How can a nanobody hold a site that is mostly loop, where greasy phenylalanine and proline rings lie beside charged side chains? The rings call for nonpolar cover, while the charges need water or polar partners. The target posing this problem is a cystatin domain-containing protein from carp (Cyprinus carpio).

Target sequence: MIMSRRRRSSSSAQLERQPLLLLLVNLRISRTMGGSNSSTAVMSDWSPVKPVTPEVKRMCLEMKSQVEESAGVNFAVYIPVDFISTNECGINYTYVIKVDVGGETCVHVKIFQAAGGERNVQDTRYPKSNSDPLFPF

Starting nanobody: QVQLQESGGGLVQPGGSLRLSCAASGDISSIRQVGWYRQSPGKQRELVATIYDDGNIQHVYSVKGRFTISRENAKNAWYLQMNSLKPEDTGVYYCHADSPGRKSSWGQGTQVTVSS

Predicted structure:
Amino acid sequence: MIMSRRRRSSSSAQLERQPLLLLLVNLRISRTMGGSNSSTAVMSDWSPVKPVTPEVKRMCLEMKSQVEESAGVNFAVYIPVDFISTNECGINYTYVIKVDVGGETCVHVKIFQAAGGERNVQDTRYPKSNSDPLFPF
Amino acid sequence: QVQLQESGGGLVQPGGSLRLSCAASGDISSIRQVGWYRQSPGKQRELVATIYDDGNIQHVYSVKGRFTISRENAKNAWYLQMNSLKPEDTGVYYCHADSPGRKSSWGQGTQVTVSS
Repeated sequence: MIMSRRRRSSSSAQLERQPLLLLLVNLRISRTMGGSNSSTAVMSDWSPVKPVTPEVKRMCLEMKSQVEESAGVNFAVYIPVDFISTNECGINYTYVIKVDVGGETCVHVKIFQAAGGERNVQDTRYPKSNSDPLFPF
Repeated sequence: QVQLQESGGGLVQPGGSLRLSCAASGDISSIRQVGWYRQSPGKQRELVATIYDDGNIQHVYSVKGRFTISRENAKNAWYLQMNSLKPEDTGVYYCHADSPGRKSSWGQGTQVTVSS
């Protein structure tokens, strides 16, 4: 549980990112749960690859414009197919989703969902082939 | 293109150690992330550990404290040090390299067998 961090203001001249979200990304810092982490890396526990659920598919479809912005491409075909996910103590989910964009080509999309329900596209990998396995990035 | 070659697998007793190596050739400067994956019998290939080009590292919980991924820039090589091996660690271990805007590269795999 727990990325601890807070928000950013929208006072920047850059209008592309709504400021509420600029400080939210600081929730990605690794954390200690009462043990020593002096020798550690960022720990994660990713699910097996699964077909998208209706919820994951809807989320991915709703965020298409952010995915296109991140990838630098507009997609005429955009079909979420598979995903992996991780979380912190049942909250603050991260999803990596394979999206078929036609022509034997995919975009892999990383979406963060905070405990309060806010979502953002954090990164994409494009182009990928249909045969490229989904992996945590 | 990036080509990957794994080595260092073998047969080891429980509690033993192995060090896997992944040597890369080709367009190495494009690599943004390297990961070690394993495929146990009857299971999907699963991430064990990964290292990003900024030096961040992730391990899965099942290997925490036992396995360590590292990089040696001078040799264009990545390593997986595996200590305190258990029969459950048996499987084929694969090295994977990802470059944004390029297809993934996989090695051919190296067998690790932990048996008493």

All structures and binding effects here are computed, and none has been checked by experiment. Numbering is sequential along each chain and follows no antibody scheme. Residues belong to the binder unless marked as the target's. Each step is compared with the baseline, the best design so far.

## Step 1: Trimming CDR3

What does the swap R102A do? It is predicted to improve binding and is kept. R102 hydrogen-bonds to target K128 through its backbone, whereas alanine only grazes that loop. The pose shifts, and Q33 gains a hydrogen bond to target R125 while leaving target F135. Removing a positive charge near a target lysine may help.

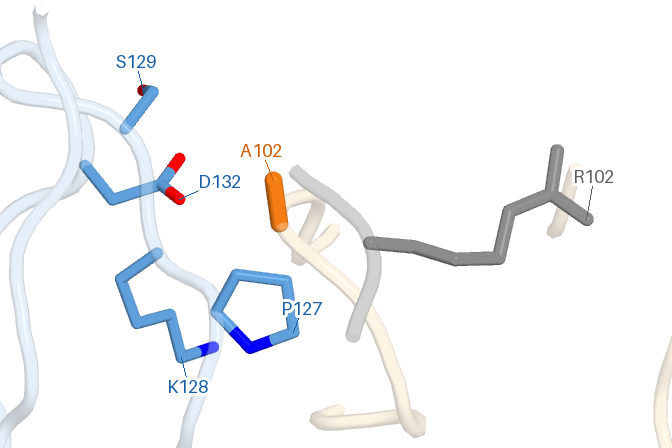
R102A is shown near target P127, K128, S129 and D132, with the old side chain gray, the new one orange and target residues blue. The close-ups each come from a single predicted structure, whose polar contacts are dashed; the text counts only contacts that most of the models share.

## Step 2: A branch in CDR1

How does Q33I fare? It scores below the baseline and is dropped. Glutamine hydrogen-bonds to target R125 and the backbone of target P136, and rests against target F137. Isoleucine lies against target F135 and F137 in a different pose. Here, the added nonpolar contact apparently does not repay the lost hydrogen bonds.

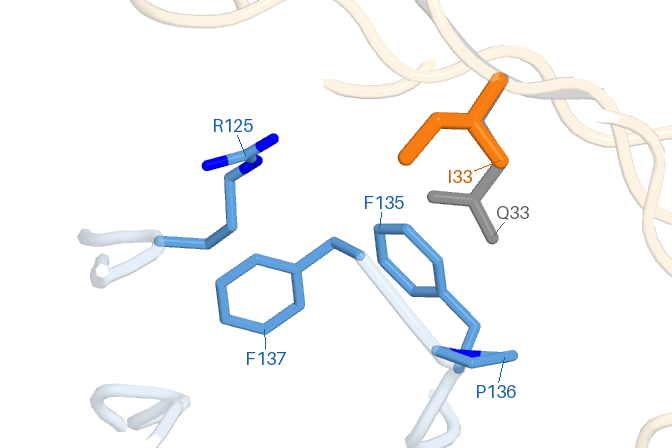
Q33I is shown with target R125 and F135–F137, the old binder laid onto the new pose.

## Step 3: Leucine and proline

What comes of T50L+K103P? The pair is computed to be favorable and carries forward. In CDR2, T50 has no lasting contact, but leucine reaches target P136, a suitably nonpolar partner. In CDR3, proline, like lysine, only brushes the target. Framework Y61 also gains hydrogen bonds to target M43 and D45. Neither swap can be credited alone.

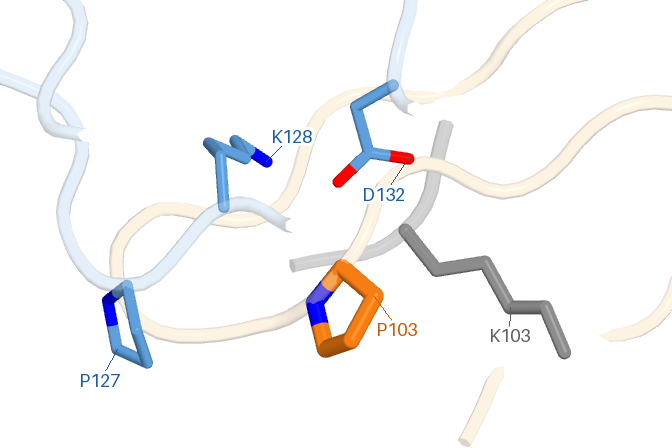
K103P appears beside target P127, K128 and D132.

## Step 4: Across the CDRs

What about Q33K+D54V+S104A? The set is predicted to weaken binding sharply and is discarded, with no reliable pose. In the baseline, Q33 contacts target P136 and F137, D54 has no stable partner, and S104 skims the surface. Lysine might be repelled by target R125, though that is conjecture.

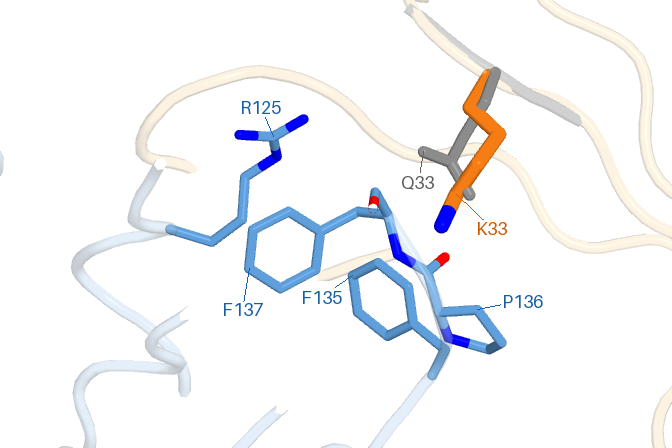
Q33K is laid onto the earlier pose near target R125 and F135–F137.

## Step 5: Smaller side chains

Where does Y52F+H96T+P100G land? It scores far below the baseline, which stands. Beforehand, Y52 in CDR2 meets target R5 and R6, while H96 and P100 in CDR3 meet target F135 and R125, respectively. The variant cannot be placed confidently. Smaller side chains may thin this packing, and glycine may loosen CDR3.

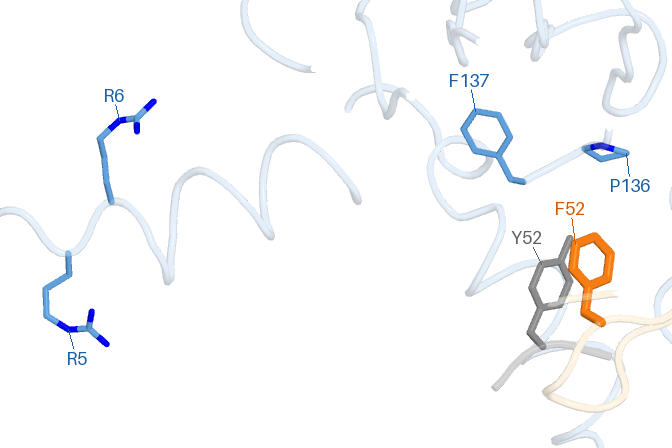
Y52F is drawn with target R5, R6, P136 and F137.

## Step 6: Around the rim

How does N56Y+G101A+S104E compare? It is computed to be strongly unfavorable and is set aside. N56 in CDR2 and G101 and S104 in CDR3 touch the target only lightly, and the variant has no dependable pose. All three swaps add bulk, and glutamate brings negative charge near target D132, but the contacts do not settle the cause.

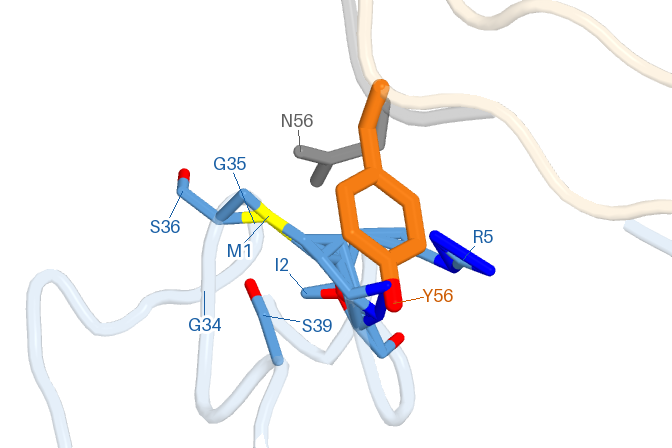
N56Y is laid onto the earlier pose near target I2, R5, G35 and S36.

## Step 7: Reshaping CDR2 and CDR3

What follows from I57Y+H96T+P103L? It is predicted to impair binding greatly and is not kept. Y57 reaches target S39 and A41, where isoleucine has no steady partner, and L103 presses more closely than proline on target P127–S129. T96 still meets target F135. However, Y61 loses its hydrogen bonds to target M43 and D45 as the pose shifts. New packing evidently need not mean a better interface.

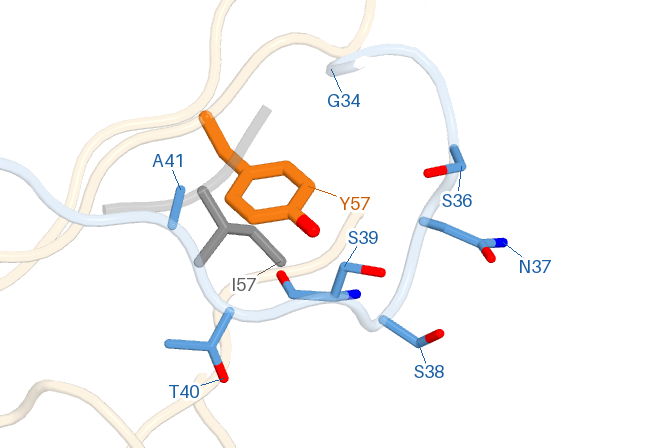
I57Y is shown beside target G34 and S36–A41.

## Step 8: More hydrophobic surface

What is the effect of L50F+Y52F+S104I? It scores far below the baseline and is dropped, with no trustworthy pose. Phenylalanine may crowd target P136 where L50 fits, position 52 loses its hydroxyl near target R5 and R6, and isoleucine offers no polar partner to target K128 or D132. Any of these could contribute.

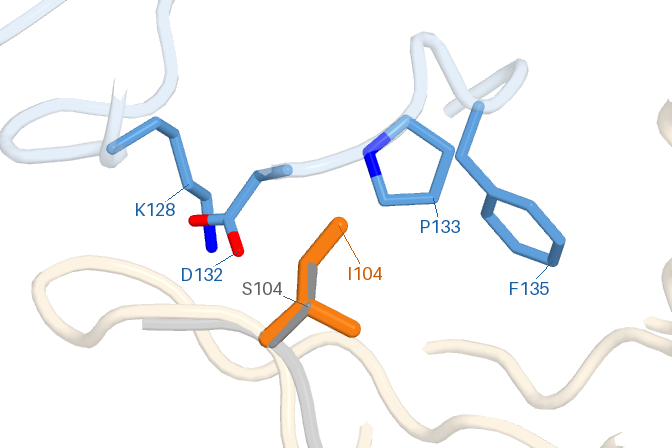
S104I appears with target K128, D132, P133 and F135.

## Step 9: A swap in each CDR

How does Q33L+D53T+S99I turn out? It is predicted to strengthen binding and becomes the baseline. Leucine gives up glutamine's hydrogen bond to the backbone of target P136 but covers both target F135 and F137, and Y52 now bonds to that backbone. T53 and I99 make no persistent contact.

Unlike in step 2, glutamine has no bond to target R125 left to lose, which may make a nonpolar replacement cheaper. The accompanying swaps could matter too.

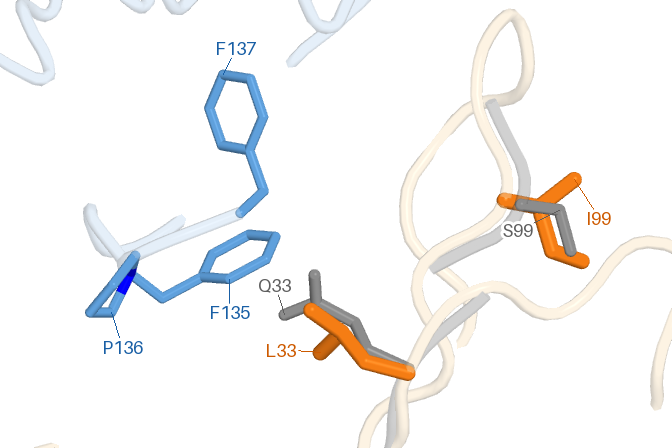
Q33L+S99I is shown with target F135–F137, the old binder laid onto the new pose.

## Step 10: Aromatic rings

What happens with L33W+Q58F+P103F? The combination is computed to be highly unfavorable, so the baseline stays. L33 already sits against target F135 and F137, and P103 against target P127, while Q58 in CDR2 only grazes the surface. Larger rings may not fit, although no credible pose emerges to show this.

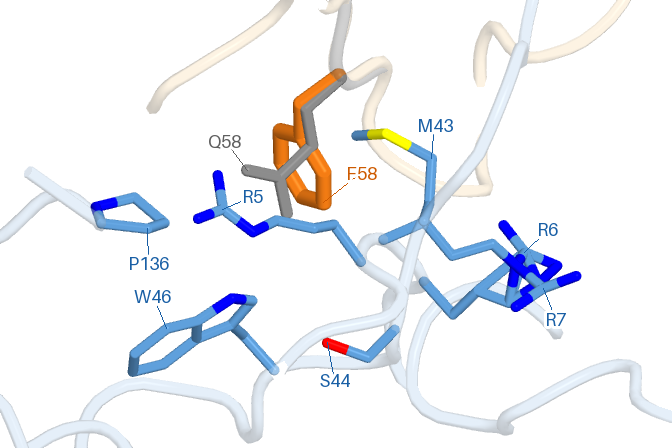
Q58F is laid onto the earlier pose near target S44, W46 and P136.

## Step 11: Small residues in CDR3

What does A102S+P103A change? It scores about level with the baseline and is not adopted. Serine brushes target Y126 and P127 just as alanine does, while the contact between position 103 and target P127 becomes lighter. The proline at 103 thus seems dispensable.

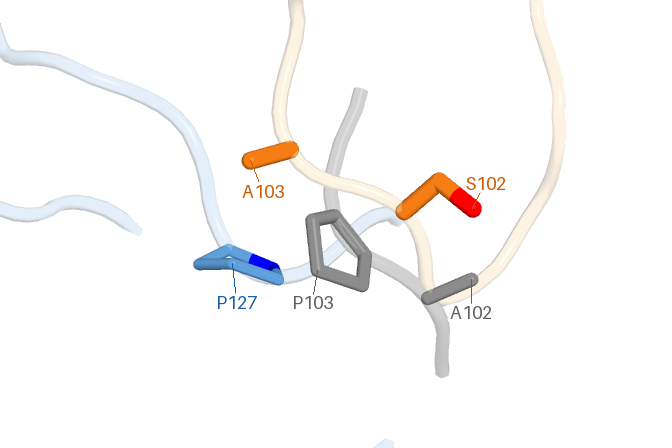
A102S+P103A is drawn next to target P127.

## Step 12: An isomer and an acid

How does the design respond to L50I+P100D? The pair is predicted to weaken binding markedly and is discarded. Isoleucine keeps leucine's contact with target P136. Aspartate loses proline's contact with target R125 despite their opposite charges, and D98 also stops packing there. Proline may help shape CDR3, though altered branching at 50 could share the blame.

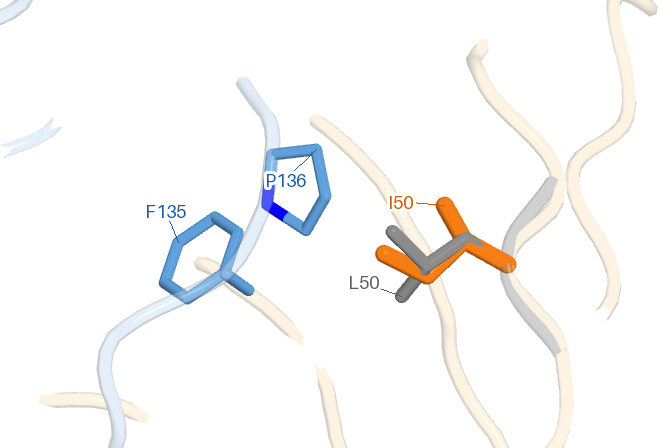
L50I is shown with target F135 and P136, the old binder laid onto the new pose.

## Step 13: Branching and charge

What results from L33I+A102V+P103R? It scores above the baseline and replaces it. Isoleucine stays against target F135 and F137, and valine remains peripheral. Arginine preserves packing on target P127 and adds a hydrogen bond to target T105, a job suited to its long stem and polar tip. L50 also reaches target F135. The gain belongs to the set as a whole.

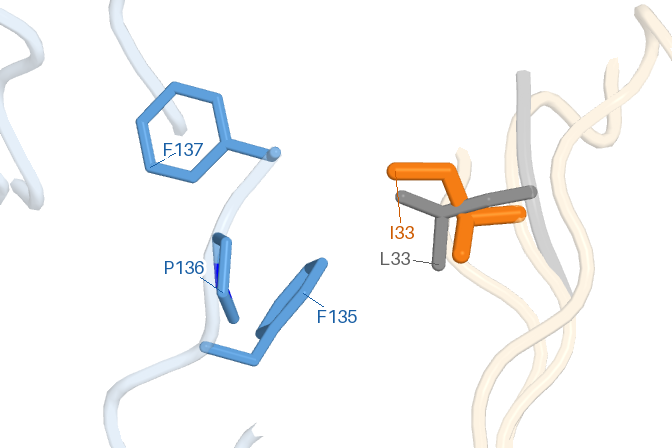
L33I appears beside target F135, P136 and F137.

## Step 14: One smaller, one larger

Where does I33V+V102Y leave the design? The pair is predicted to impair binding and is dropped. The shorter valine keeps target F135 but loses target F137. Y102 gains a backbone hydrogen bond to target K128, while framework W106 loses its bond to target D132. Reduced cover of the rings is a plausible cost.

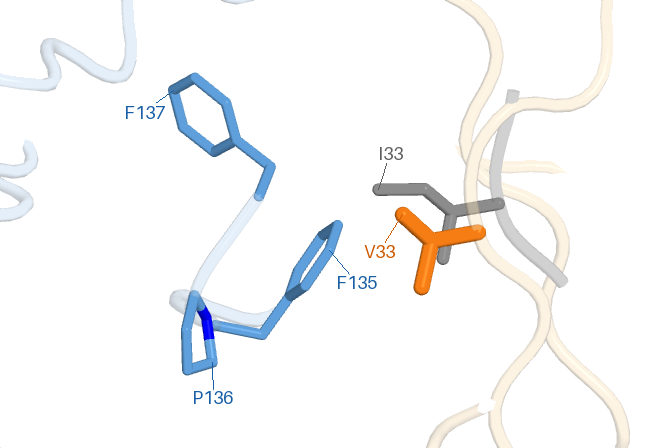
I33V is drawn with target F135, P136 and F137.

## Step 15: Added charges

What does Q58D+P100R+V102R bring? It is computed to be very unfavorable and is set aside, with no reliable pose. Q58 and V102 make only glancing contacts, but P100 rests on target R125. Arginine there would remove the ring and put like charges together, which may contribute.

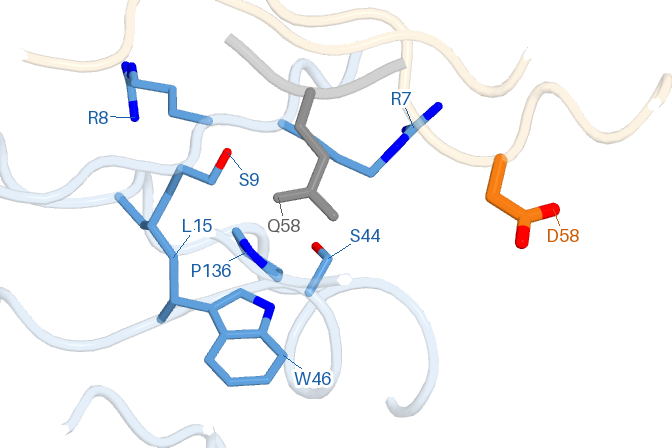
Q58D is laid onto the earlier pose near target L15, S44, W46 and P136.

## Step 16: Neighbors in CDR2

How does I57K+Q58N perform? Predicted binding is essentially unchanged, and the baseline stays. Position 57 has no steady partner before or after. Asparagine turns a light touch on target S44 into packing and a hydrogen bond to its backbone. That bond may merely replace one with water.

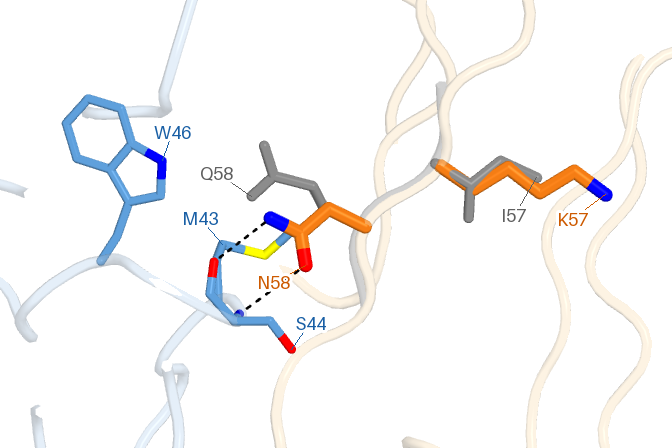
I57K+Q58N is shown with target M43, S44 and W46, the old binder laid onto the new pose.

## Step 17: Lysine and glycine

What happens after Y52K+S104G? The variant scores far below the baseline and is not kept. In a different pose, lysine retains tyrosine's bond to the backbone of target P136 and touches target F137. Serine's hydrogen bonds to target K128 and D132 give way to a backbone bond to the latter. Losing either the serine hydroxyl or the tyrosine ring may be costly.

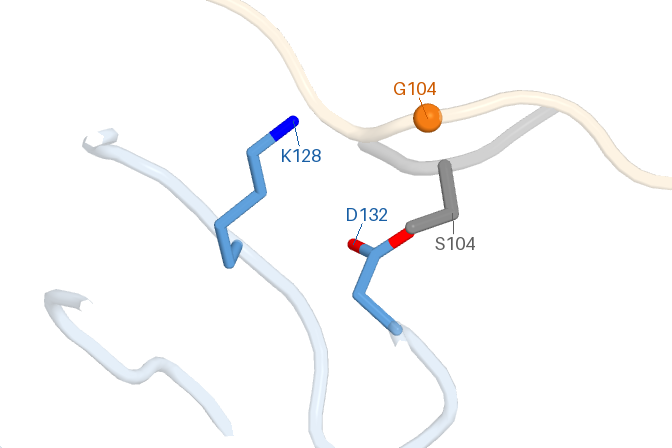
S104G is shown with target K128 and D132, the old binder laid onto the new pose.

## What the predictions favor

The best design comes from step 13 and carries Q33I+T50L+D53T+S99I+R102V+K103R. It scores far above the start, with a confidently modeled interface.

Final sequence: QVQLQESGGGLVQPGGSLRLSCAASGDISSIRIVGWYRQSPGKQRELVALIYTDGNIQHVYSVKGRFTISRENAKNAWYLQMNSLKPEDTGVYYCHADIPGVRSSWGQGTQVTVSS

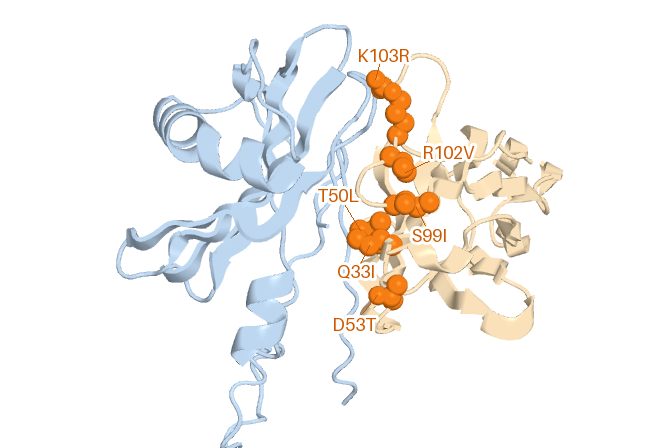
The final complex shows the target in pale blue and the binder in pale orange, with side chains that differ from the start as orange spheres.

What does this target want from a binder? The predictions favor medium-sized aliphatic side chains over its terminal rings: I33 against target F135 and F137, and L50 against target F135 and P136. Framework Y37 and W106 cover target P133.

Around that patch, they favor polar partners. Y52 bonds to the backbone of target P136, R103 to target T105, and S104 to target K128 and D132. D98 forms a salt bridge with target R125, with P100 packed alongside. Position 102 accepts small, uncharged residues.

The predictions argue against bulky aromatics at 33 or 50, lysine at 33, arginine at 102, and replacing Y52, H96, P100 or S104. Most of these warnings come from combined swaps, so they identify risks without proving any one residue essential.